An exposed strand lying beside a helix poses a mixed chemical problem: a binder has to replace the water around polar backbone groups while fitting among histidines, charged side chains and small hydrophobic patches. That was the site here, on the Burkholderiales "protein required for attachment to host cells" (possibly just one domain of it).

Target sequence: MGFGEPRRRRSASAPREPGNPESPMFHAVVHLDHHHAQVLHFDAHQVHAARIEPHHRRPHGDDQHAEEHALFEAVCQALQDTREVLVTGSHPVIGLFKHYVEAHRPQLATRIADYRPAAELSQGQLLALARQFFNAFDRMAGVPTPS

Starting nanobody (VHH): QVQLVESGGALVQPGGSLRLSCAASGFTFRNYDMRWYRQAPGKEREWVAAITVGINETTYEDSVKGRFTISRDDARNTVYLQMNSLKPEDTAVYYCAAQAVIRVGTYRIVGLYPHWGQGTQVTVSS

Predicted starting complex, target first:
Amino acid sequence: MGFGEPRRRRSASAPREPGNPESPMFHAVVHLDHHHAQVLHFDAHQVHAARIEPHHRRPHGDDQHAEEHALFEAVCQALQDTREVLVTGSHPVIGLFKHYVEAHRPQLATRIADYRPAAELSQGQLLALARQFFNAFDRMAGVPTPS
Amino acid sequence: QVQLVESGGALVQPGGSLRLSCAASGFTFRNYDMRWYRQAPGKEREWVAAITVGINETTYEDSVKGRFTISRDDARNTVYLQMNSLKPEDTAVYYCAAQAVIRVGTYRIVGLYPHWGQGTQVTVSS
Repeated sequence: MGFGEPRRRRSASAPREPGNPESPMFHAVVHLDHHHAQVLHFDAHQVHAARIEPHHRRPHGDDQHAEEHALFEAVCQALQDTREVLVTGSHPVIGLFKHYVEAHRPQLATRIADYRPAAELSQGQLLALARQFFNAFDRMAGVPTPS
Repeated sequence: QVQLVESGGALVQPGGSLRLSCAASGFTFRNYDMRWYRQAPGKEREWVAAITVGINETTYEDSVKGRFTISRDDARNTVYLQMNSLKPEDTAVYYCAAQAVIRVGTYRIVGLYPHWGQGTQVTVSS
């Protein structure tokens, strides 16, 4: 079951250049475990959900490093246009992801506000946690929240 | 340019059947999960059916299960909704939607930037 349609007006916008800080949504939150991620892109009015999952049932094997890096790269691609990001998930995985981002995507690393251990939450709970975090974070950092 | 164009909506009597089509262009159809939604007057848009890329696994909303069948033809870039045993409560504008499946190695990103059609009207009335 998908969410209802987002109300954003992306088709009327001028084409974005790669690397331009222009973003349709300012914030994102990720919940990341060893095999999956959920990404919520949001602003004051709307939320858009994406999932990152194995392509199909995985064969058994010892390609754990390649699998882990493919997961992390997919997460980075889902976040590449987002200005401020909160990363949540299991403690070992979020630390591994932090090191991956710092090594391979340093521009994204500067946009990640925090890495926070958290259990898997519903979409609504994850969104609520992220909104609470960024309200506090933006006030302390003085970062405006566009809509 | 990405387009989804629904067709086949009509006025039909209760108990009748319709087949909706959604022709897709401007993207690699076989890389997209396809879904049907509907919106009745004064109600929120609701999900009706989905069919996955590759294995063509289908799922249905409970009120249409057994009456509606979603299918896809990757050669024709088209998704279908066969609607049987139609009831007045099936009256709605029906929308098809495409959700990109972006592959990154052995992983995929699903749900980023969905595309929507403009809708086709189905009216079930005596």

All structures and binding effects below came from computation, not measurement. Numbering is sequential along each chain, not by an antibody scheme. Each step changed the incumbent, meaning the best design so far, and was compared with it.

The first change, Y113N in CDR3, was predicted to be favorable for binding. The tyrosine had only grazed target Asp81, whereas the asparagine hydrogen-bonded to the backbone of target Ala49. The pose shifted, binder Leu112 paired its own backbone with Ala49, and some packing was traded elsewhere. Longer pairing along the strand probably explained the gain, and Asn113 was carried forward.

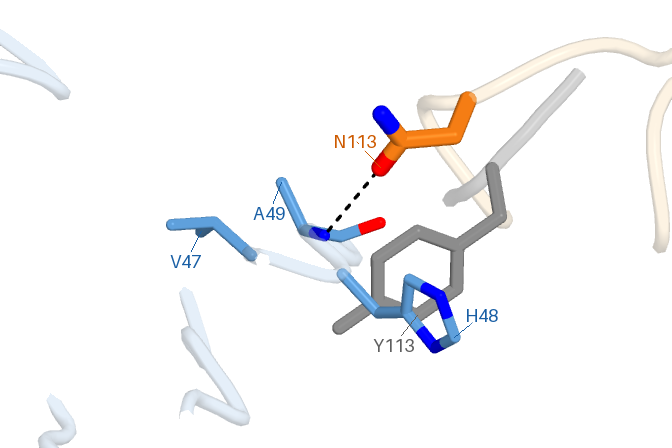
Y113N, with the old side chain in gray, the new one in orange, and target Val47, His48 and Ala49 in blue. Throughout, dashed lines are the polar contacts of just the one model drawn; a bond that most other predictions lack is treated as absent in the text.

Y107F seemed not to matter for predicted binding. This CDR3 ring lay between the target's strand (Ile52, Glu53, Pro54) and helix (Ala70, Leu71). Phenylalanine kept that packing and added target Glu67, suggesting that the hydroxyl was dispensable. The incumbent stayed.

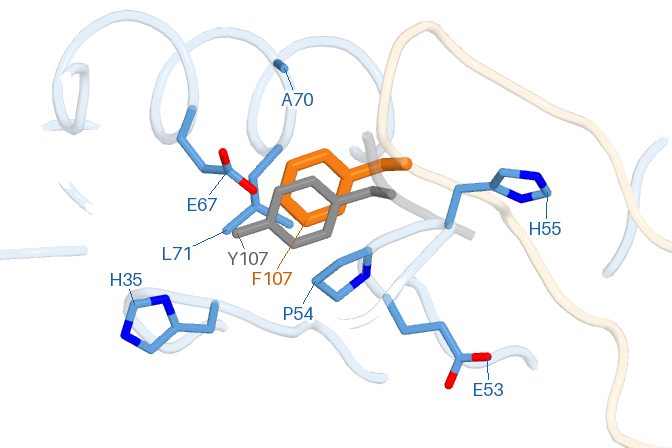
Y107F among target residues including Pro54, Glu67, Ala70 and Leu71.

R108N, next along the loop, was expected to leave the complex about as strong. Asparagine gave up arginine's salt bridge to target Glu53 and its packing against Glu53 and His55, but kept the backbone hydrogen bond to Glu53. Exposed salt bridges often contribute little because water competes for both charges, which may have applied here. Arg108 remained.

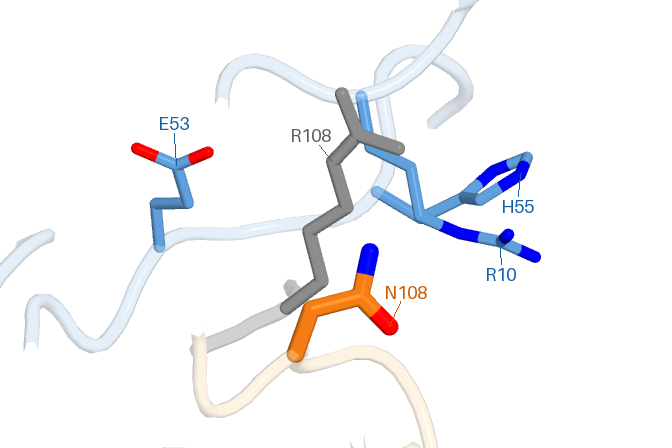
R108N with target Arg10, Glu53 and His55.

I'd call R103L, also in CDR3, a predicted winner for binding. Arginine had both hydrogen-bonded to target His55 and rested against it, while leucine kept only the packing, in a shifted pose. Perhaps a compact nonpolar side chain covered the imidazole without the cost of desolvating a charge. This variant became the incumbent.

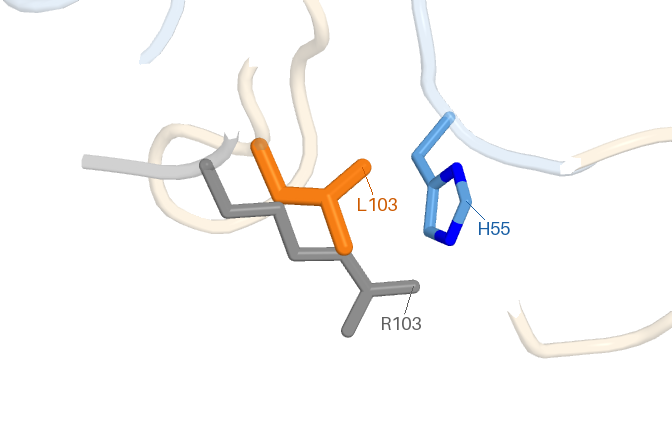
R103L beside target His55.

L112Y was computed to be unfavorable for binding. Leucine, in CDR3, had lain along target Ala49, Ala50 and Arg51. Tyrosine kept the backbone bond to Ala49 but leaned on target His48 instead, and binder Asn113 lost its hydrogen bond to Ala49. The ring apparently fitted this stretch less well, so the leucine stayed.

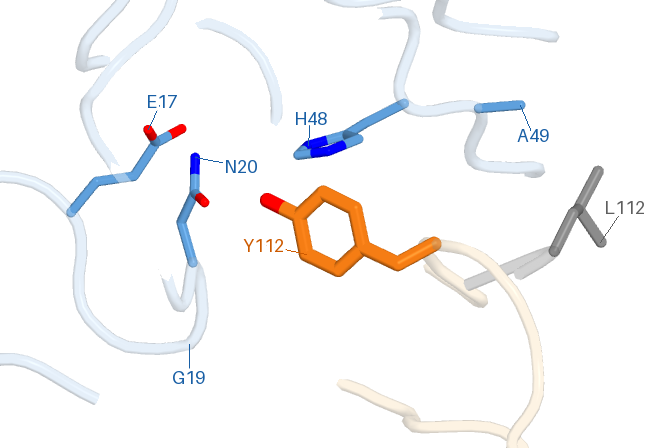
L112Y with target residues including His48 and Ala49.

V53N, in CDR2, seemed to hurt predicted binding and was dropped. Valine had only brushed target His55, and asparagine made no lasting contact. The pose moved, but the contacts offered little explanation.

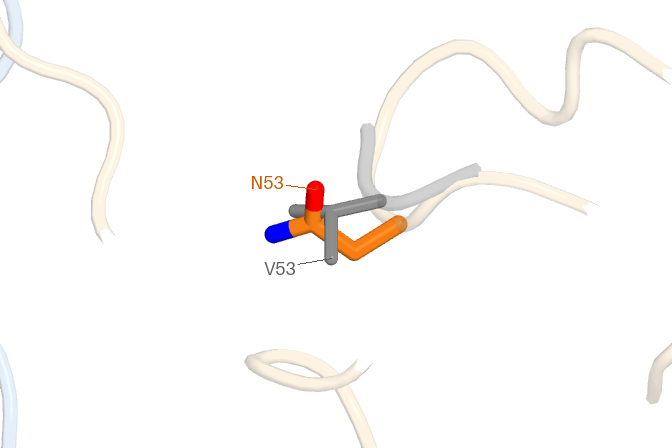
V53N, with no target residue near enough to be drawn.

V53T+Y107F was expected to strengthen the complex. Threonine brushed target His55 as valine had, and phenylalanine again added target Glu67 to the ring's contacts. Y107F had been neutral in an earlier background, hinting at a role for threonine, which keeps valine's branched shape. V53T was never tried alone, though, so the credit went to the pair, and both entered the incumbent.

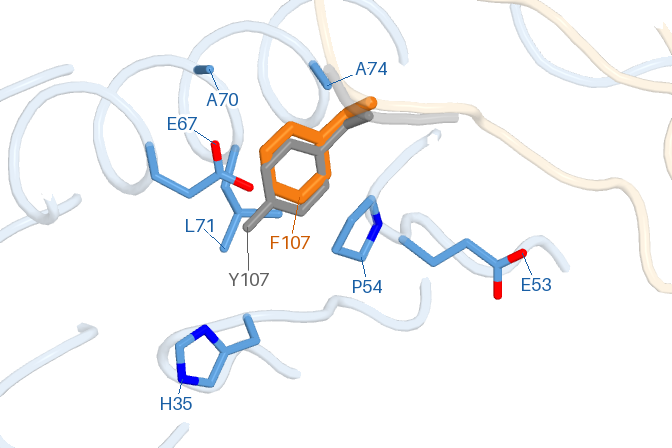
Y107F with target residues including Glu53, Pro54, Glu67 and Leu71.

I'd call E57Y neutral for modelled binding. The CDR2 glutamate had no stable partner on the target, while tyrosine settled against target His56. That extra contact with a loop brought no evident benefit, and the incumbent kept its glutamate.

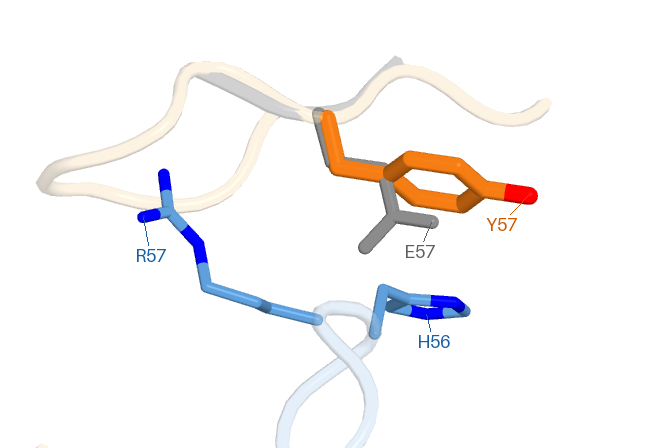
E57Y near target His56 and Arg57.

L112W was predicted to be strongly unfavorable for binding. Tryptophan kept the backbone bond to target Ala49 and the packing on Ala49 and Arg51, but traded target Ala50 for Gln123. Binder Val110 gained packing on Arg51, while binder Asn113 lost its hydrogen bond, just as with tyrosine. I suspect the bulky ring displaced its neighbor. The change was rejected.

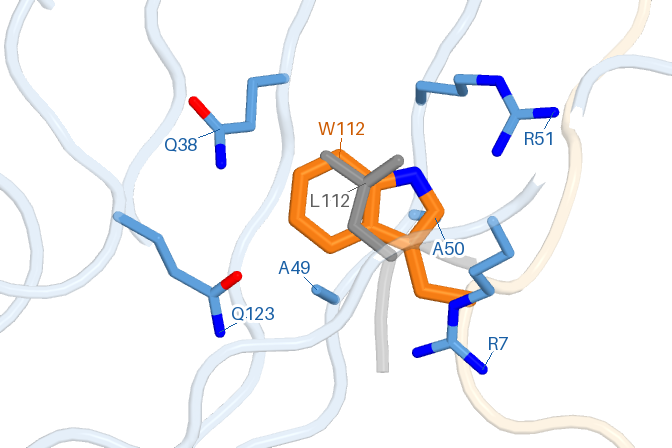
L112W with target residues including Ala49, Ala50, Arg51 and Gln123.

V110W seemed to hurt predicted binding badly and was also rejected. Valine had sat in the middle of the paired CDR3 segment, bonded backbone to backbone with target Arg51 and touching target Glu53. The tryptophan variant gave no reliable pose, so crowding was only a guess at the cause.

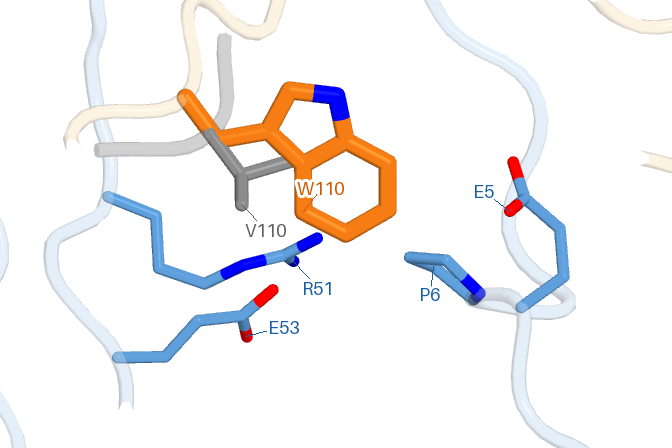
V110W with target residues including Arg51 and Glu53.

I102D+R108I, both in CDR3, was expected to weaken the complex greatly. Aspartate hydrogen-bonded to target Gln77, which isoleucine had hardly reached. Binder Ile108 kept the backbone bond to target Glu53 but lost the salt bridge and the contact with target Pro54, and binder Ile55 came off target His56. A more negative loop may have suited the nearby glutamates poorly, but neither change was isolated, and neither was kept.

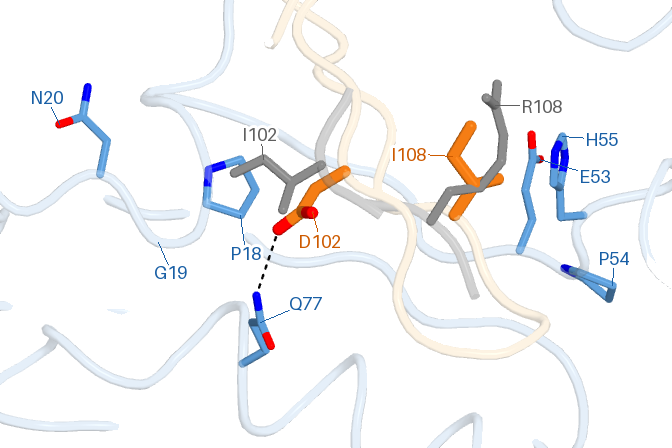
I102D+R108I with target residues including Glu53, Pro54, His55 and Gln77.

I'd call I55Y+A100L a predicted loser for binding. In CDR2, tyrosine rested on target Arg57, whereas isoleucine had rested on target His56. Binder position 100, in CDR3, had no steady target contact before or after. Either the altered packing or extra bulk within the binder could have been responsible, and the incumbent stood.

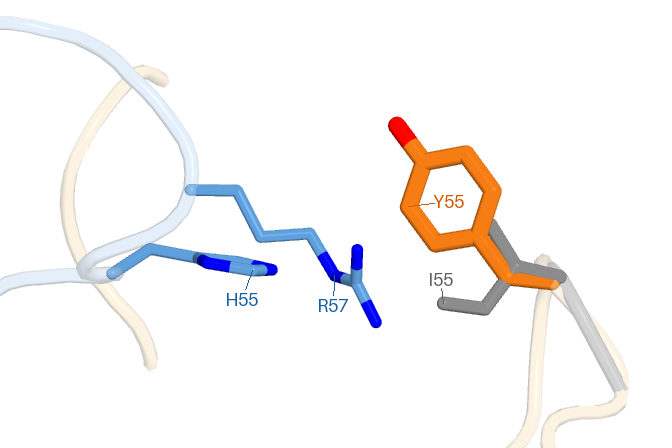
I55Y near target His55 and Arg57.

V110I was computed to be strongly unfavorable for binding. Isoleucine preserved both the backbone bond to target Arg51 and the packing on target Glu53, although the pose shifted and binder Ile55 lost target His56. The contacts did not account for so large a penalty from one added carbon. Valine stayed.

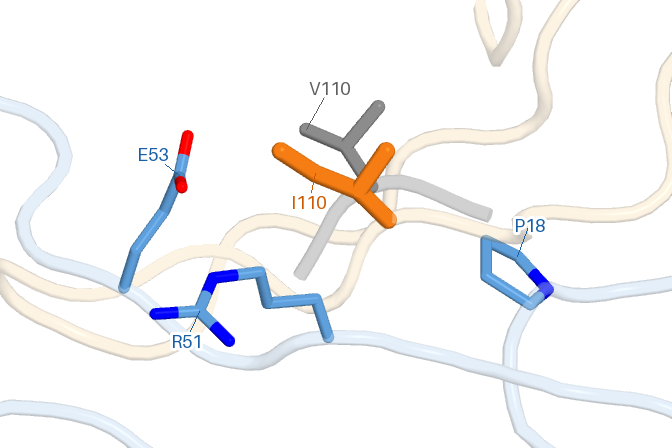
V110I with target Pro18, Arg51 and Glu53.

V110Y seemed to hurt modelled binding severely and was discarded. Tyrosine also kept valine's contacts, but binder Arg108 stopped packing against target Glu53, and binder Asn113 lost its bond to target Ala49. Since every larger residue tried here fared much worse, I inferred that added volume disturbed how the loop sat on the strand.

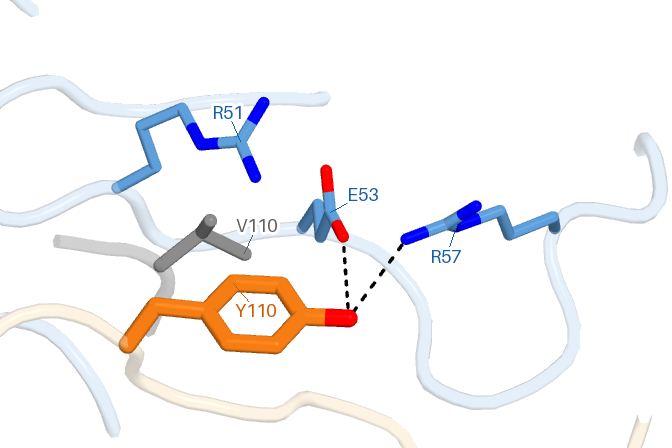
V110Y with target Arg51, Glu53 and Arg57.

R108H+N113A was expected to weaken the complex greatly. It removed the arginine that formed a salt bridge with target Glu53, along with the asparagine that touched target His48 and bonded to Ala49. No trustworthy pose emerged to show new contacts. The earlier tolerance of R108N made me suspect the loss of Asn113, but this step could not separate the two, and both changes were dropped.

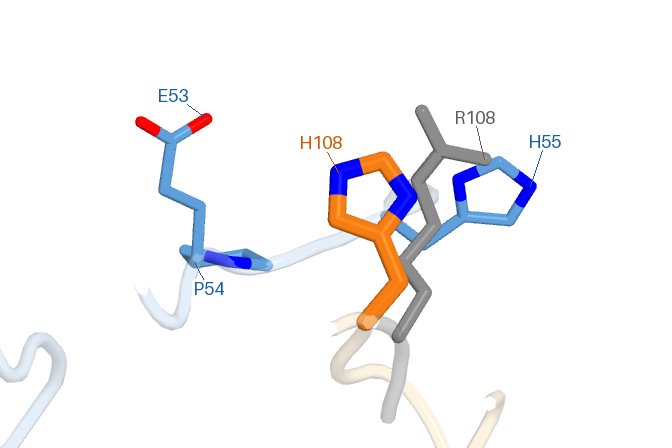
R108H with target Glu53, Pro54 and His55.

I'd call T106I+L112Y a heavy loser for predicted binding. In CDR3, isoleucine kept threonine's backbone bond to target His55 and added packing on target Glu67 and Ala70, while binder Phe107 lost Glu67. Tyrosine gave up target Ala50 and Arg51, and binder Asn113 again lost its hydrogen bond. L112Y had hurt alone and probably contributed, while the effect of T106I remained unresolved. Neither was kept.

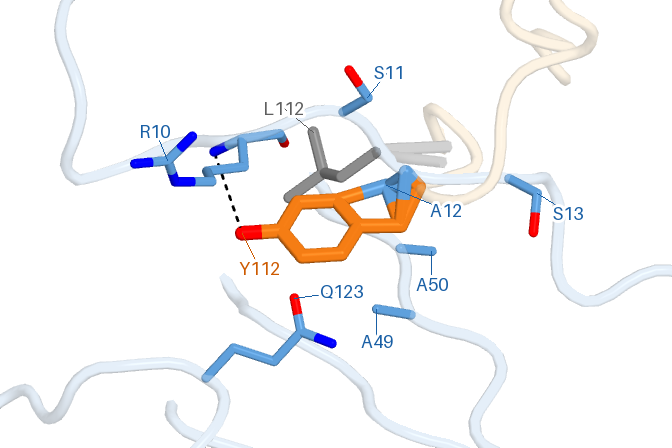
L112Y with target residues including Ala49, Ala50 and Gln123.

The best design overall carried V53T+R103L+Y107F+Y113N. It had a confidently modelled interface and was predicted to bind far better than the start.

Its sequence: QVQLVESGGALVQPGGSLRLSCAASGFTFRNYDMRWYRQAPGKEREWVAAITTGINETTYEDSVKGRFTISRDDARNTVYLQMNSLKPEDTAVYYCAAQAVILVGTFRIVGLNPHWGQGTQVTVSS

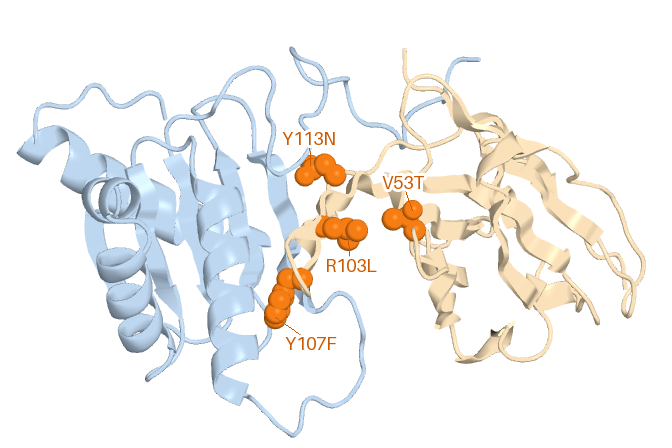
The whole final complex, with the target pale blue, the binder pale orange, and side chains that differ from the start as orange spheres.

For this target, the predictions favored a CDR3 running along the exposed strand, with the backbones of binder residues 106, 108, 110 and 112 bonded to target His55, Glu53, Arg51 and Ala49, respectively. They favored valine at 110, leucine at 112, and an asparagine at 113 that could reach the target's backbone. An aromatic ring at 107 and the aliphatic Ile109 bridged strand and helix, with binder Val104 on the helix, although 104 and 109 were never varied. Leucine was preferred to arginine at 103, against target His55. In CDR2, threonine at 53 did well alongside Phe107, and Ile55 covered target His56.

The main things the predictions argued against were residues larger than valine at 110, aromatic rings at 112, and asparagine at 53. The salt bridge from binder Arg108 looked dispensable in a single change, though both paired changes involving that position fared badly. Added contacts did not reliably help, so I'd choose side chains compact enough to leave the strand pairing and the Asn113 hydrogen bond undisturbed.